Side-chain replacements in a minibinder designed against a bacterial PIN domain protein

The starting design was a 64-residue minibinder of four helices, modelled against a bacterial PIN domain-containing protein with its first two helices supplying most of the interface. Structures and outcomes were all computed, and no binding was tested experimentally.

Target sequence: MRILLDTHIFLWFISGDTRLLSDLRDAIRDQENEVYLSSVSIWEAIVKYQLGKLPLPEHPESYLPKQRDLHQISSLALDESSVLQLAKLPLLHRDPFDRMLICQTLQNGLTIATVDVAIRAYSVSVI

Starting binder sequence: SSRRRRRRLAEFFRELHTDPESRRAFVLFLRAWFEQFGDEAFDFFPDLIEDRDDFDDFLRLLEQ

Structure prediction before any mutation:
């Protein structure tokens, strides 16, 4: 399975947060799965940290790439093909970071790992 | 100040996204997204973007 983590799923995984269900944690750890974190998610976390809305144990600009690499999660950069998906994306919700992740998921044929019910309203594969 | 925060975030953005195509894609995405939602888009960047001039300034900083 080719899995794109949403920002909260990644943050819960690296902190050992029990809100992350064990089935999803096992899927992320399964070496047969390809697990991705978008550069969009790292930037979202930096924005929220700078606004005082996301506490982290270290500065996110070094902490988050280090944790991604430590857990053997691959980086996924946003490309212009993914931007073209936005024009086709229904206006079901407004969060720009979620919409970026949904576009990357569609463009790259991925499965998104999320607990956000709003994302399930799109025609995307969800775990 | 919000202007100083925008500059600092743009610096982090450029440091994290060294690939020019990825930076361009991100800027294009935010511009298209803002066109879809107008002033409601500002709610997602509180204390960072208060009006269209702030948004345009932020996108310019990201593209540098």
């Amino acid at each position: 399975m080719r899995i794109l983590l949403d920002t909260h799923i990644f943050l819960w995984f690296i902190s050992g947060d029990t809100r992350l269900l064990s089935d999803l944690r096992d899927a992320i750890r399964d070496q047969e799965n390809e697990v991705y974190l978008s550069s969009v998610s790292i930037w979202e976390a930096i924005v929220k940290y700078q606004l005082g809305k996301l506490p982290l144990p270290e500065h996110p600009e070094s902490y988050l790439p280090k944790q991604r690499d430590l857990h053997q999660i691959s980086s996924l950069a946003l490309d212009e093909s993914s931007v073209l998906q936005l024009a086709k994306l229904p206006l079901l919700h407004r969060d720009p970071f979620d919409r970026m992740l949904i576009c990357q998921t569609l463009q790259n044929g991925l499965t998104i790992a999320t607990v956000d019910v709003a994302i399930r309203a799109y025609s995307v594969s969800v775990i | 100040s919000s202007r100083r925060r925008r500059r600092r975030l743009a610096e982090f953005f450029r440091e994290l996204h060294t690939d020019p195509e990825s930076r361009r894609a991100f800027v294009l995405f935010l511009r298209a997204w803002f066109e879809q939602f107008g002033d409601e888009a500002f709610d997602f960047f509180p204390d960072l973007i208060e009006d269209r001039d702030d948004f345009d300034d932020f996108l310019r900083l990201l593209e540098q």

Binder helix 1 laid L9, F12, F13 and L16 along the target helix bearing I42, W43, I46 and V47. In helix 2, binder S22 hydrogen-bonded to the backbone of target L78, while F26 and F29 covered a hydrophobic patch that included target V40, L78, V83 and M100. Further along, binder W33, F37, E40, F44 and F45 gathered around the target stretch from L91 to R99. Each mutant was made from, and compared with, the current lead, initially this design.

(1) R8K, Q36E and E40P together left predicted affinity essentially unchanged. In helix 1, lysine only grazed target Q50, as arginine had. The helix 2 glutamine had touched target L86 and L91 and hydrogen-bonded to R99, whereas glutamate merely brushed L91. Proline in helix 3 gave up the salt bridge to target R94. A new salt bridge between binder R24 and target E80 may have offset these losses. The starting design remained the current lead.

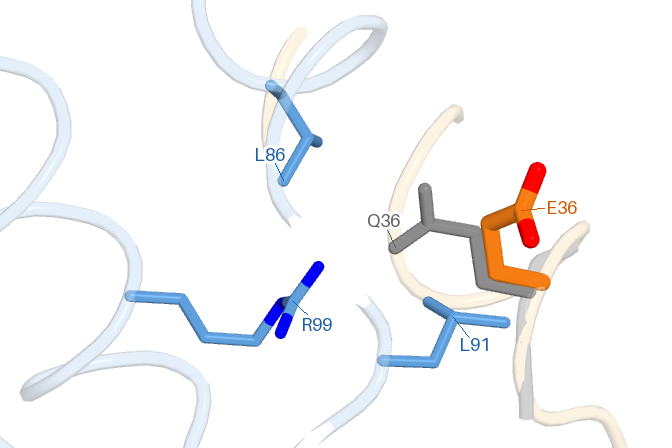
Q36E beside target L86, L91 and R99, with the old side chain gray, the new one orange and target residues blue. The close-ups each come from a single predicted structure, whose polar contacts are dashed; the text goes by what most predictions agree on, which may be fewer bonds.

(2) With S22E, in helix 2, predicted affinity increased. Glutamate preserved the hydrogen bond to the backbone of target L78, lay against A77 and L78, and formed a hydrogen bond to target S39, which binder H17 relinquished. The longer side chain probably helped by offering both a nonpolar stem for packing and a carboxylate within reach of the serine hydroxyl. This mutant became the current lead.

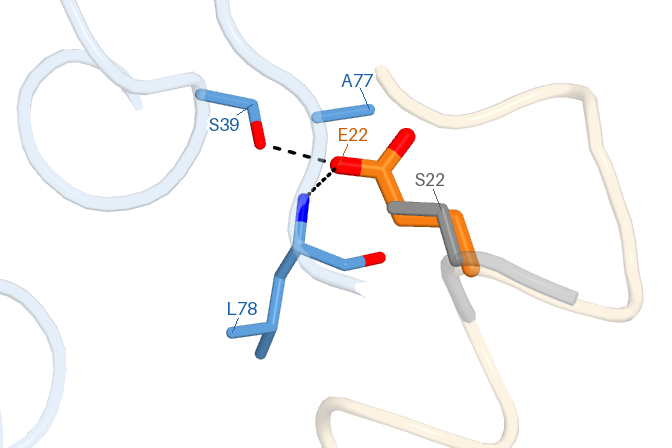
S22E with target S39, A77 and L78.

(3) F13W, in helix 1, ranked worse. Both rings rested on target W43, so the larger one found no new partner. Meanwhile binder F26 lost target V40 and M100, and binder F29 exchanged R99 for P96. The added bulk may have disturbed the seating of helix 2, and phenylalanine was retained.

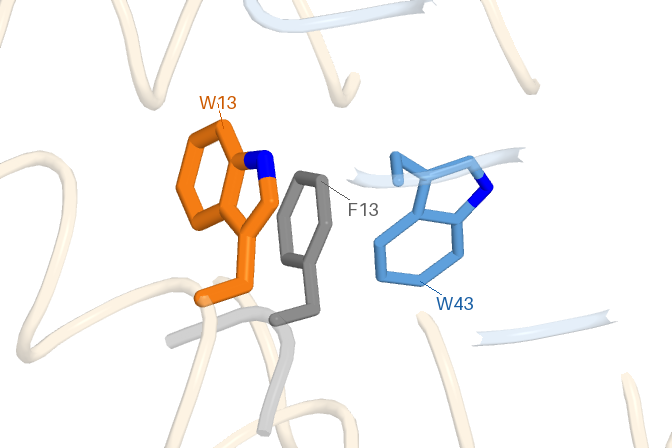
F13W next to target W43.

(4) H17F, in the loop after helix 1, ranked level with the current lead. Histidine had by now only skimmed target S39 and W43, and phenylalanine settled against both. However, binder F26 lost target M100, and binder F29 lost R99 and C103 while gaining P96. The local gain was perhaps cancelled along helix 2, and the replacement was not adopted here.

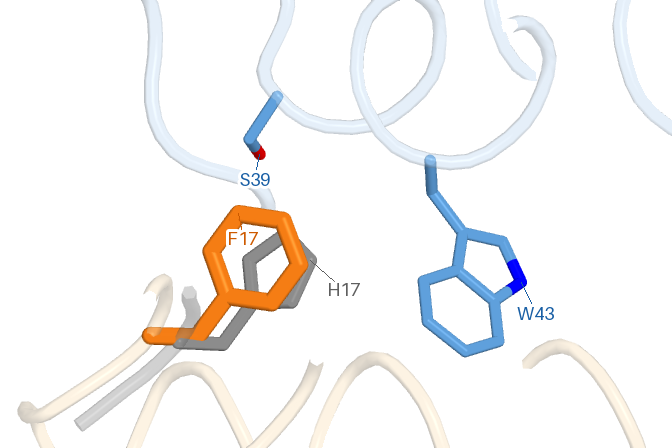
H17F with target S39 and W43.

(5) When F12I, H17F and F29M were combined, predicted affinity rose sharply. Isoleucine in helix 1 kept target I46 and E61 but released Q50, and the loop phenylalanine again covered S39 and W43. In helix 2, methionine retained target V83 and M100 and reached V40 and L78 in place of L86, R99 and C103. A flexible chain may fit this hydrophobic patch more easily than a rigid ring. Binder R8 also gained a salt bridge to target E61. Since H17F alone had been neutral, the gain presumably required at least one of its companions. All three were carried forward.

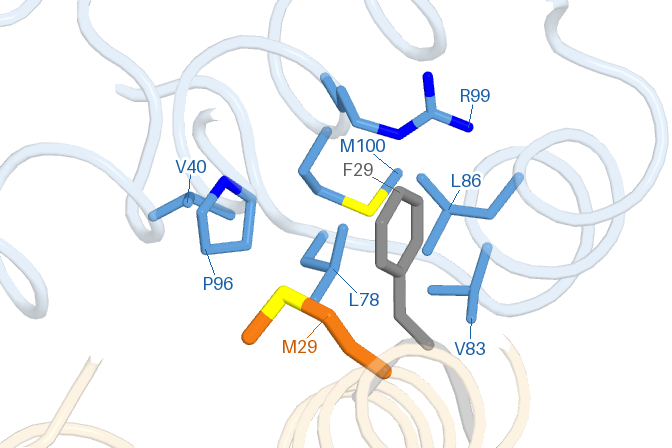
F29M among target V40, L78, V83, L86, P96, R99 and M100.

(6) The mutant carrying E22N, D57E and F58Y scored below the current lead. Asparagine kept the hydrogen bond to the backbone of target L78 but lost the one to S39, along with the packing against A77 and L78. In helix 4, neither acid at position 57 engaged the target consistently, and tyrosine at 58 drew back from target W43. Undoing the contacts gained in mutant 2 was a plausible cause, although not an isolated one. The set was discarded.

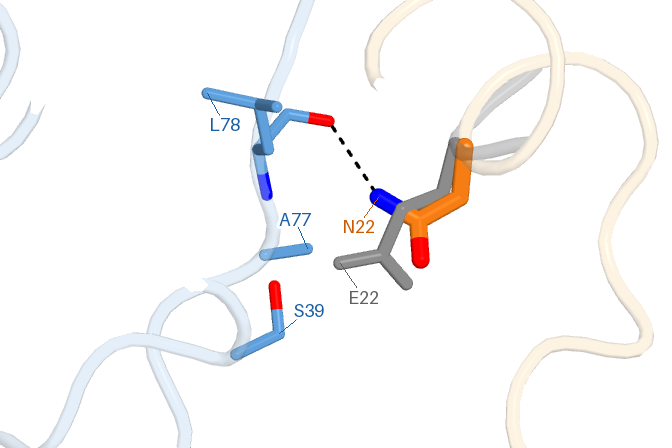
E22N with target S39, A77 and L78.

(7) M29S, E40P and F44I made no appreciable difference to the ranking. Serine in helix 2 still met target V83 and M100, though no longer V40 or L78. In helix 3, proline replaced the salt bridge to target R94 with a hydrogen bond from the binder backbone, and isoleucine touched P96 as phenylalanine had. Small gains elsewhere, including a hydrogen bond from binder W33 to the backbone of target R94, may have compensated. Methionine thus appeared dispensable in this combination, but the current lead stood.

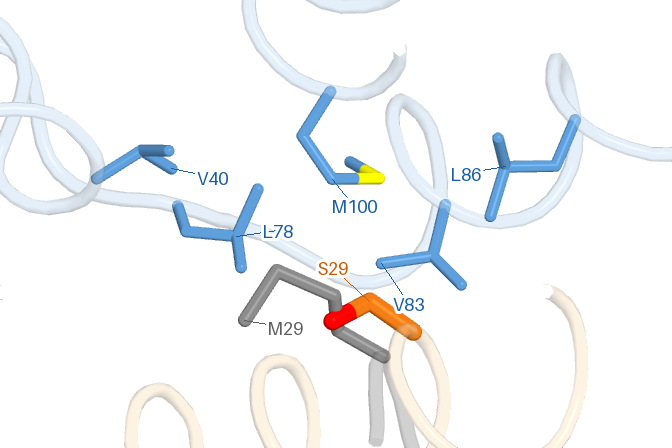
M29S amid target V40, L78, V83, L86 and M100.

(8) With L16Q and W33Y, the modelled interaction became stronger. Leucine in helix 1 had been only loosely associated with the target, whereas glutamine lay against I42 and E61, a mixed surface that may suit its aliphatic stem and polar tip. In helix 2, tyrosine stayed on target P96, left F97 and moved the hydrogen bond from the backbone of P96 to that of R94. Binder F44 gained target R94 and D95, although binder R8 lost its salt bridge. Neither replacement could be credited separately, and both entered the current lead.

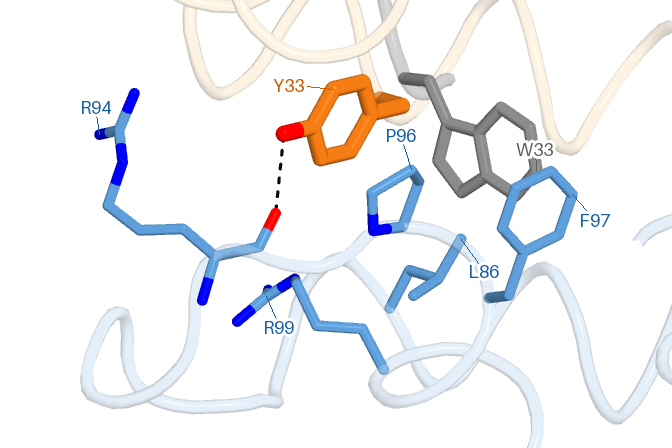
W33Y with target L86, R94, P96, F97 and R99.

(9) F17N lowered predicted affinity. The loop phenylalanine had covered target S39 and W43, but asparagine made no lasting contact, and neighbouring binder Q16 lost target I42. A small polar amide was apparently a poor substitute for a ring against the tryptophan. F17 was kept, having proved more valuable in this background than mutant 4 had suggested.

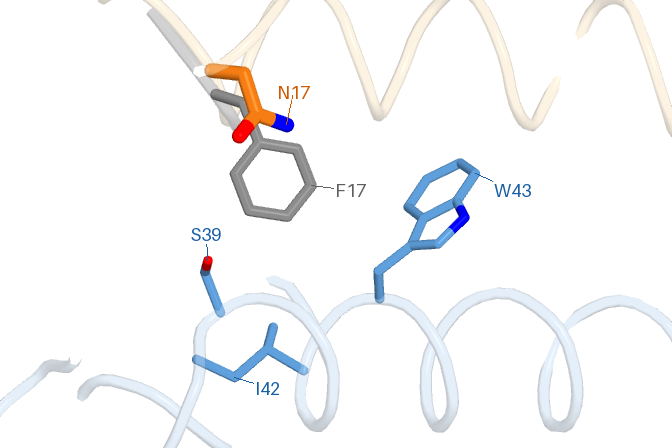
F17N near target S39, I42 and W43.

(10) L9E with E22D ranked far worse. Leucine in helix 1 had nestled among target W43, I46, V47 and Q50, whereas glutamate kept only V47 and a hydrogen bond to W43. Aspartate at 22, one methylene shorter than glutamate, lost the hydrogen bonds to target S39 and L78 and scarcely reached the latter. Placing a charge on a largely hydrophobic surface and shortening a polar anchor could both have been costly. Neither was kept.

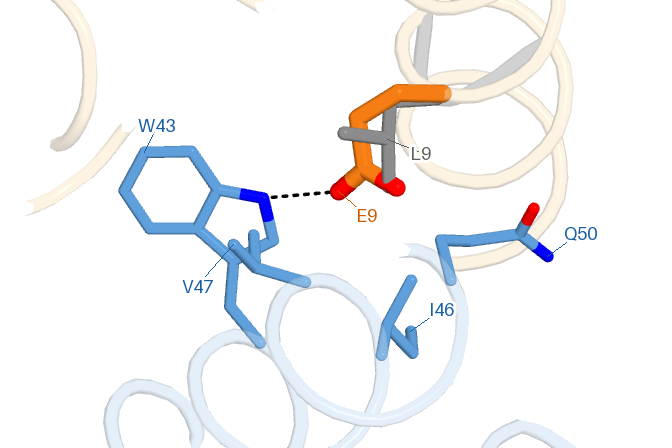
L9E against target W43, I46, V47 and Q50.

(11) For F26T, A32F and Y33I, all in helix 2, predicted affinity decreased. The ring at 26 had spanned target S39, V40, W43 and L78, while threonine only brushed the last two. Isoleucine at 33 retained target P96 but had no hydroxyl to offer the R94 backbone. Phenylalanine at 32 reached target V83, L84 and A87, where alanine had hardly engaged. That new packing seemingly failed to repay the loss of the two original rings, and the mutant was set aside.

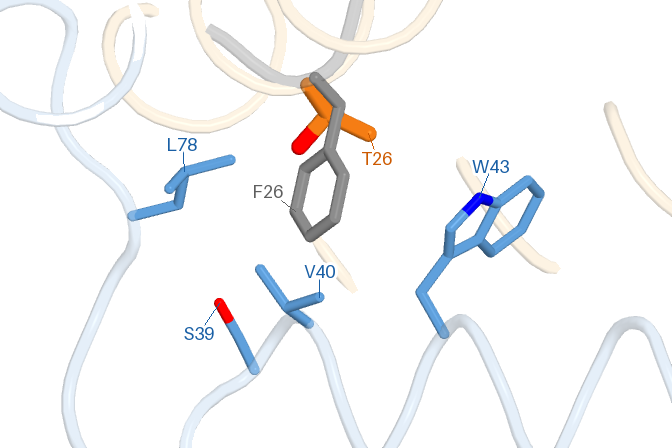
F26T with target S39, V40, W43 and L78.

(12) F17L weakened the modelled interaction. Like asparagine, leucine in this loop failed to hold target S39 and W43, and binder Q16 again lost target I42. The salt bridge from binder R24 to target E80 also disappeared. Hydrophobicity alone therefore seemed insufficient, pointing to the reach and flat face of phenylalanine, which was retained.

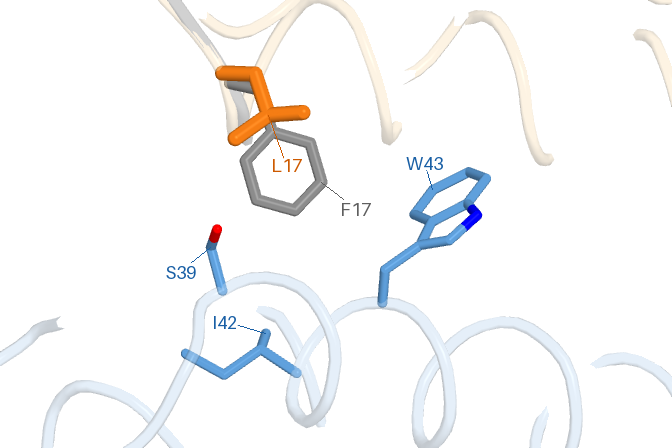
F17L near target S39, I42 and W43.

(13) On introducing E22S, F45D and L48I, predicted affinity fell steeply. Serine at 22 made neither of glutamate's hydrogen bonds and only grazed target L78. In the loop after helix 3, aspartate at 45 abandoned target P96 for faint contact with L51 and K53, while isoleucine at 48 moved closer to L51. Mutant 2 suggested that the reversion to serine contributed, and exchanging a ring for a charge probably added to the cost. None was carried forward.

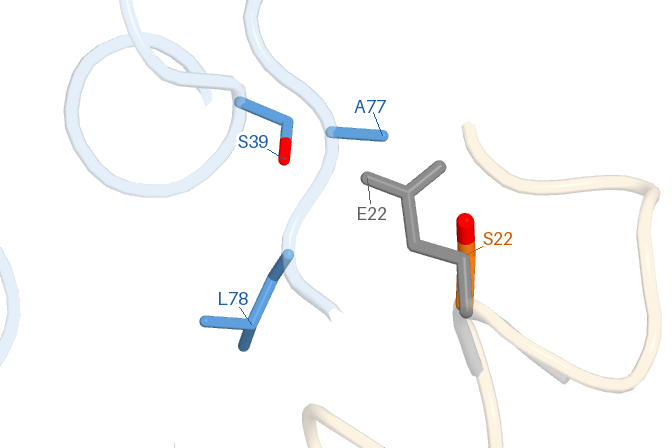
E22S with target S39, A77 and L78.

(14) F44Y, in helix 3, scored about the same as the current lead. Tyrosine lay across target R94, D95 and P96 just as phenylalanine had, and its hydroxyl gained no hydrogen bond to the target. The salt bridge between binder R24 and target E80 was lost without evident penalty. F44 stayed.

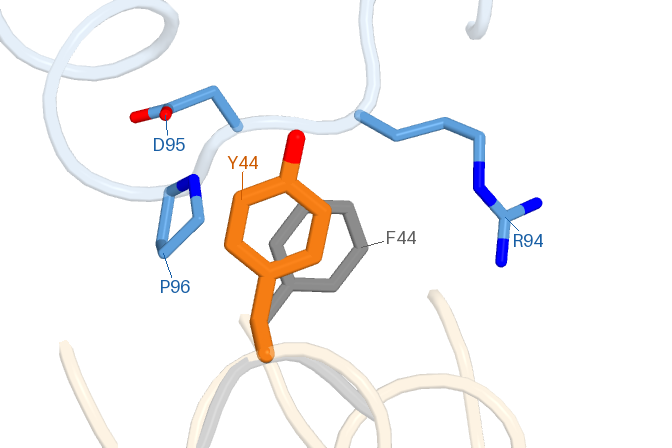
F44Y over target R94, D95 and P96.

(15) The combination of E22D, M29L and L62Q scored far below the current lead. Previously, glutamate had bridged target S39 and L78, methionine had touched L78, V83 and M100, and the helix 4 leucine had lacked a stable partner. The mutant could not be placed on the target with confidence, so no new contacts could explain the result. E22D, shared with mutant 10, was a suspect but no more, and the set was dropped.

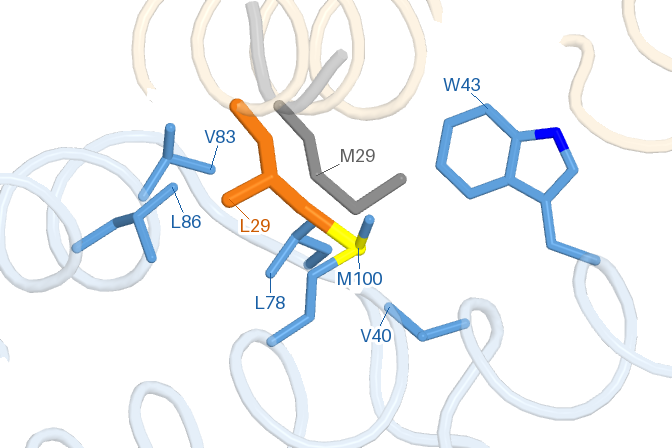
M29L with target V40, W43, L78, V83, L86 and M100.

(16) A32I, in helix 2, left predicted affinity much as it was. Alanine had only approached target L86, whereas isoleucine pressed against V83, L86 and A87. Elsewhere, binder M29 exchanged target L78 for F97, and binder R24 lost its salt bridge. Extra hydrophobic contact here may simply have been traded against neighbouring interactions, and alanine remained.

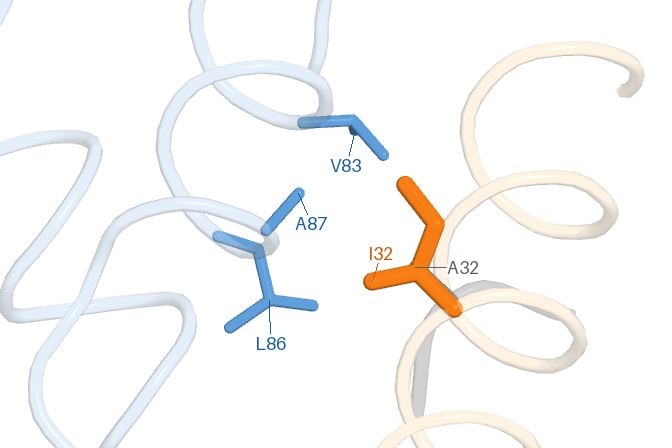
A32I beside target V83, L86 and A87.

(17) With E22R, Y33W and D57E, the modelled interaction grew weaker. Arginine at 22 touched target A77 but made neither of glutamate's hydrogen bonds, suggesting that length without a suitable acceptor was inadequate. Tryptophan at 33 kept target P96 but lost the bond to the R94 backbone, and position 57 again stayed clear of the target. Either helix 2 replacement could have been responsible, and the current lead was unchanged.

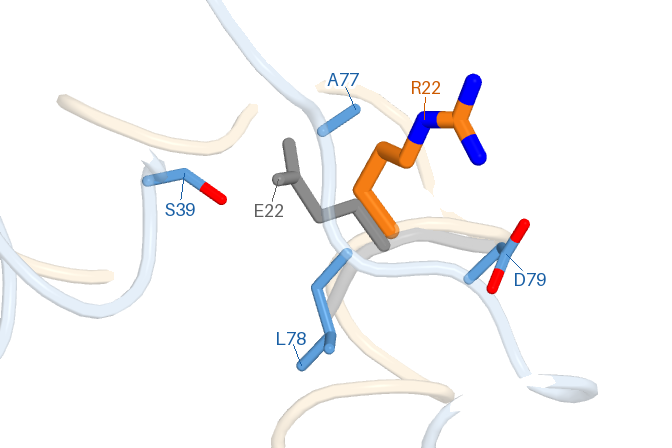
E22R with target S39, A77, L78 and D79.

(18) Q16F, F26L and M29V together ranked far worse. Phenylalanine in helix 1 added target I46 and P65 to the I42 and E61 contacts of glutamine. In helix 2, however, leucine at 26 lost target S39 and V40, and valine at 29 lost L78. Because serine had been tolerated at 29, the missing ring at 26 or the added bulk at 16 seemed likelier causes, though neither was tested alone. These replacements were not kept.

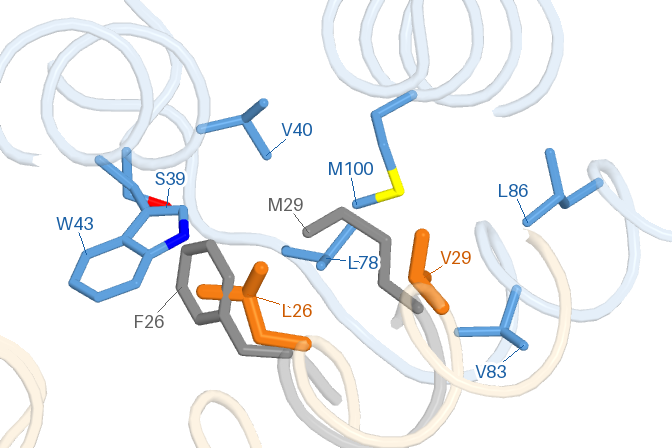
M29V and F26L with target S39, V40, W43, L78, V83, L86 and M100.

The best design overall was mutant 8, carrying F12I, L16Q, H17F, S22E, F29M and W33Y. It ranked far better than the starting design, and its interface was predicted with confidence.

Final binder sequence: SSRRRRRRLAEIFREQFTDPEERRAFVLMLRAYFEQFGDEAFDFFPDLIEDRDDFDDFLRLLEQ

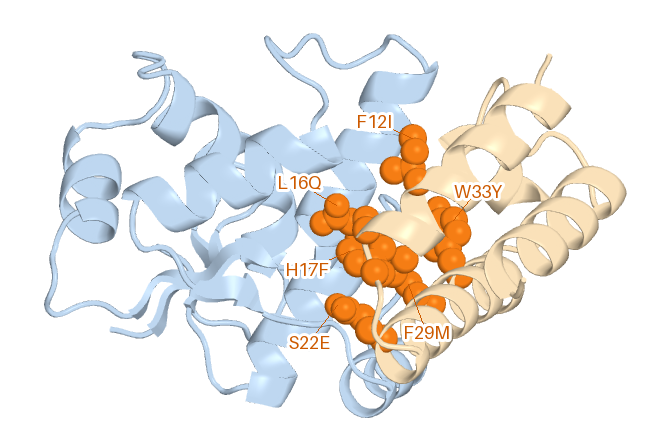
The final complex, with the target pale blue, the binder pale orange and side chains that differ from the start shown as orange spheres.

For this target, the predictions favor hydrophobic cover around W43, supplied by binder L9, F13, F17 and F26, beside a glutamate at binder position 22 that links target S39 to the L78 backbone. Single replacements support E22, F13 and, in the later background, F17, whereas the case for L9 and F26 rests on combined changes. Binder I12 and Q16 along target I42, I46 and E61, M29 on the V83 and M100 patch, and Y33 against P96 and the R94 backbone also belong to the favored set, though none was isolated. Binder F37, F44 and F45 complete the cover from target L91 to R99.

The predictions argue against shortening or reversing the charge of residue 22, enlarging F13, removing the rings at 17 or 26, and placing acids at 9 or 45. Position 44 tolerated other large side chains, while extra bulk at 32 brought no predicted gain and the salt bridges at the edges appeared expendable.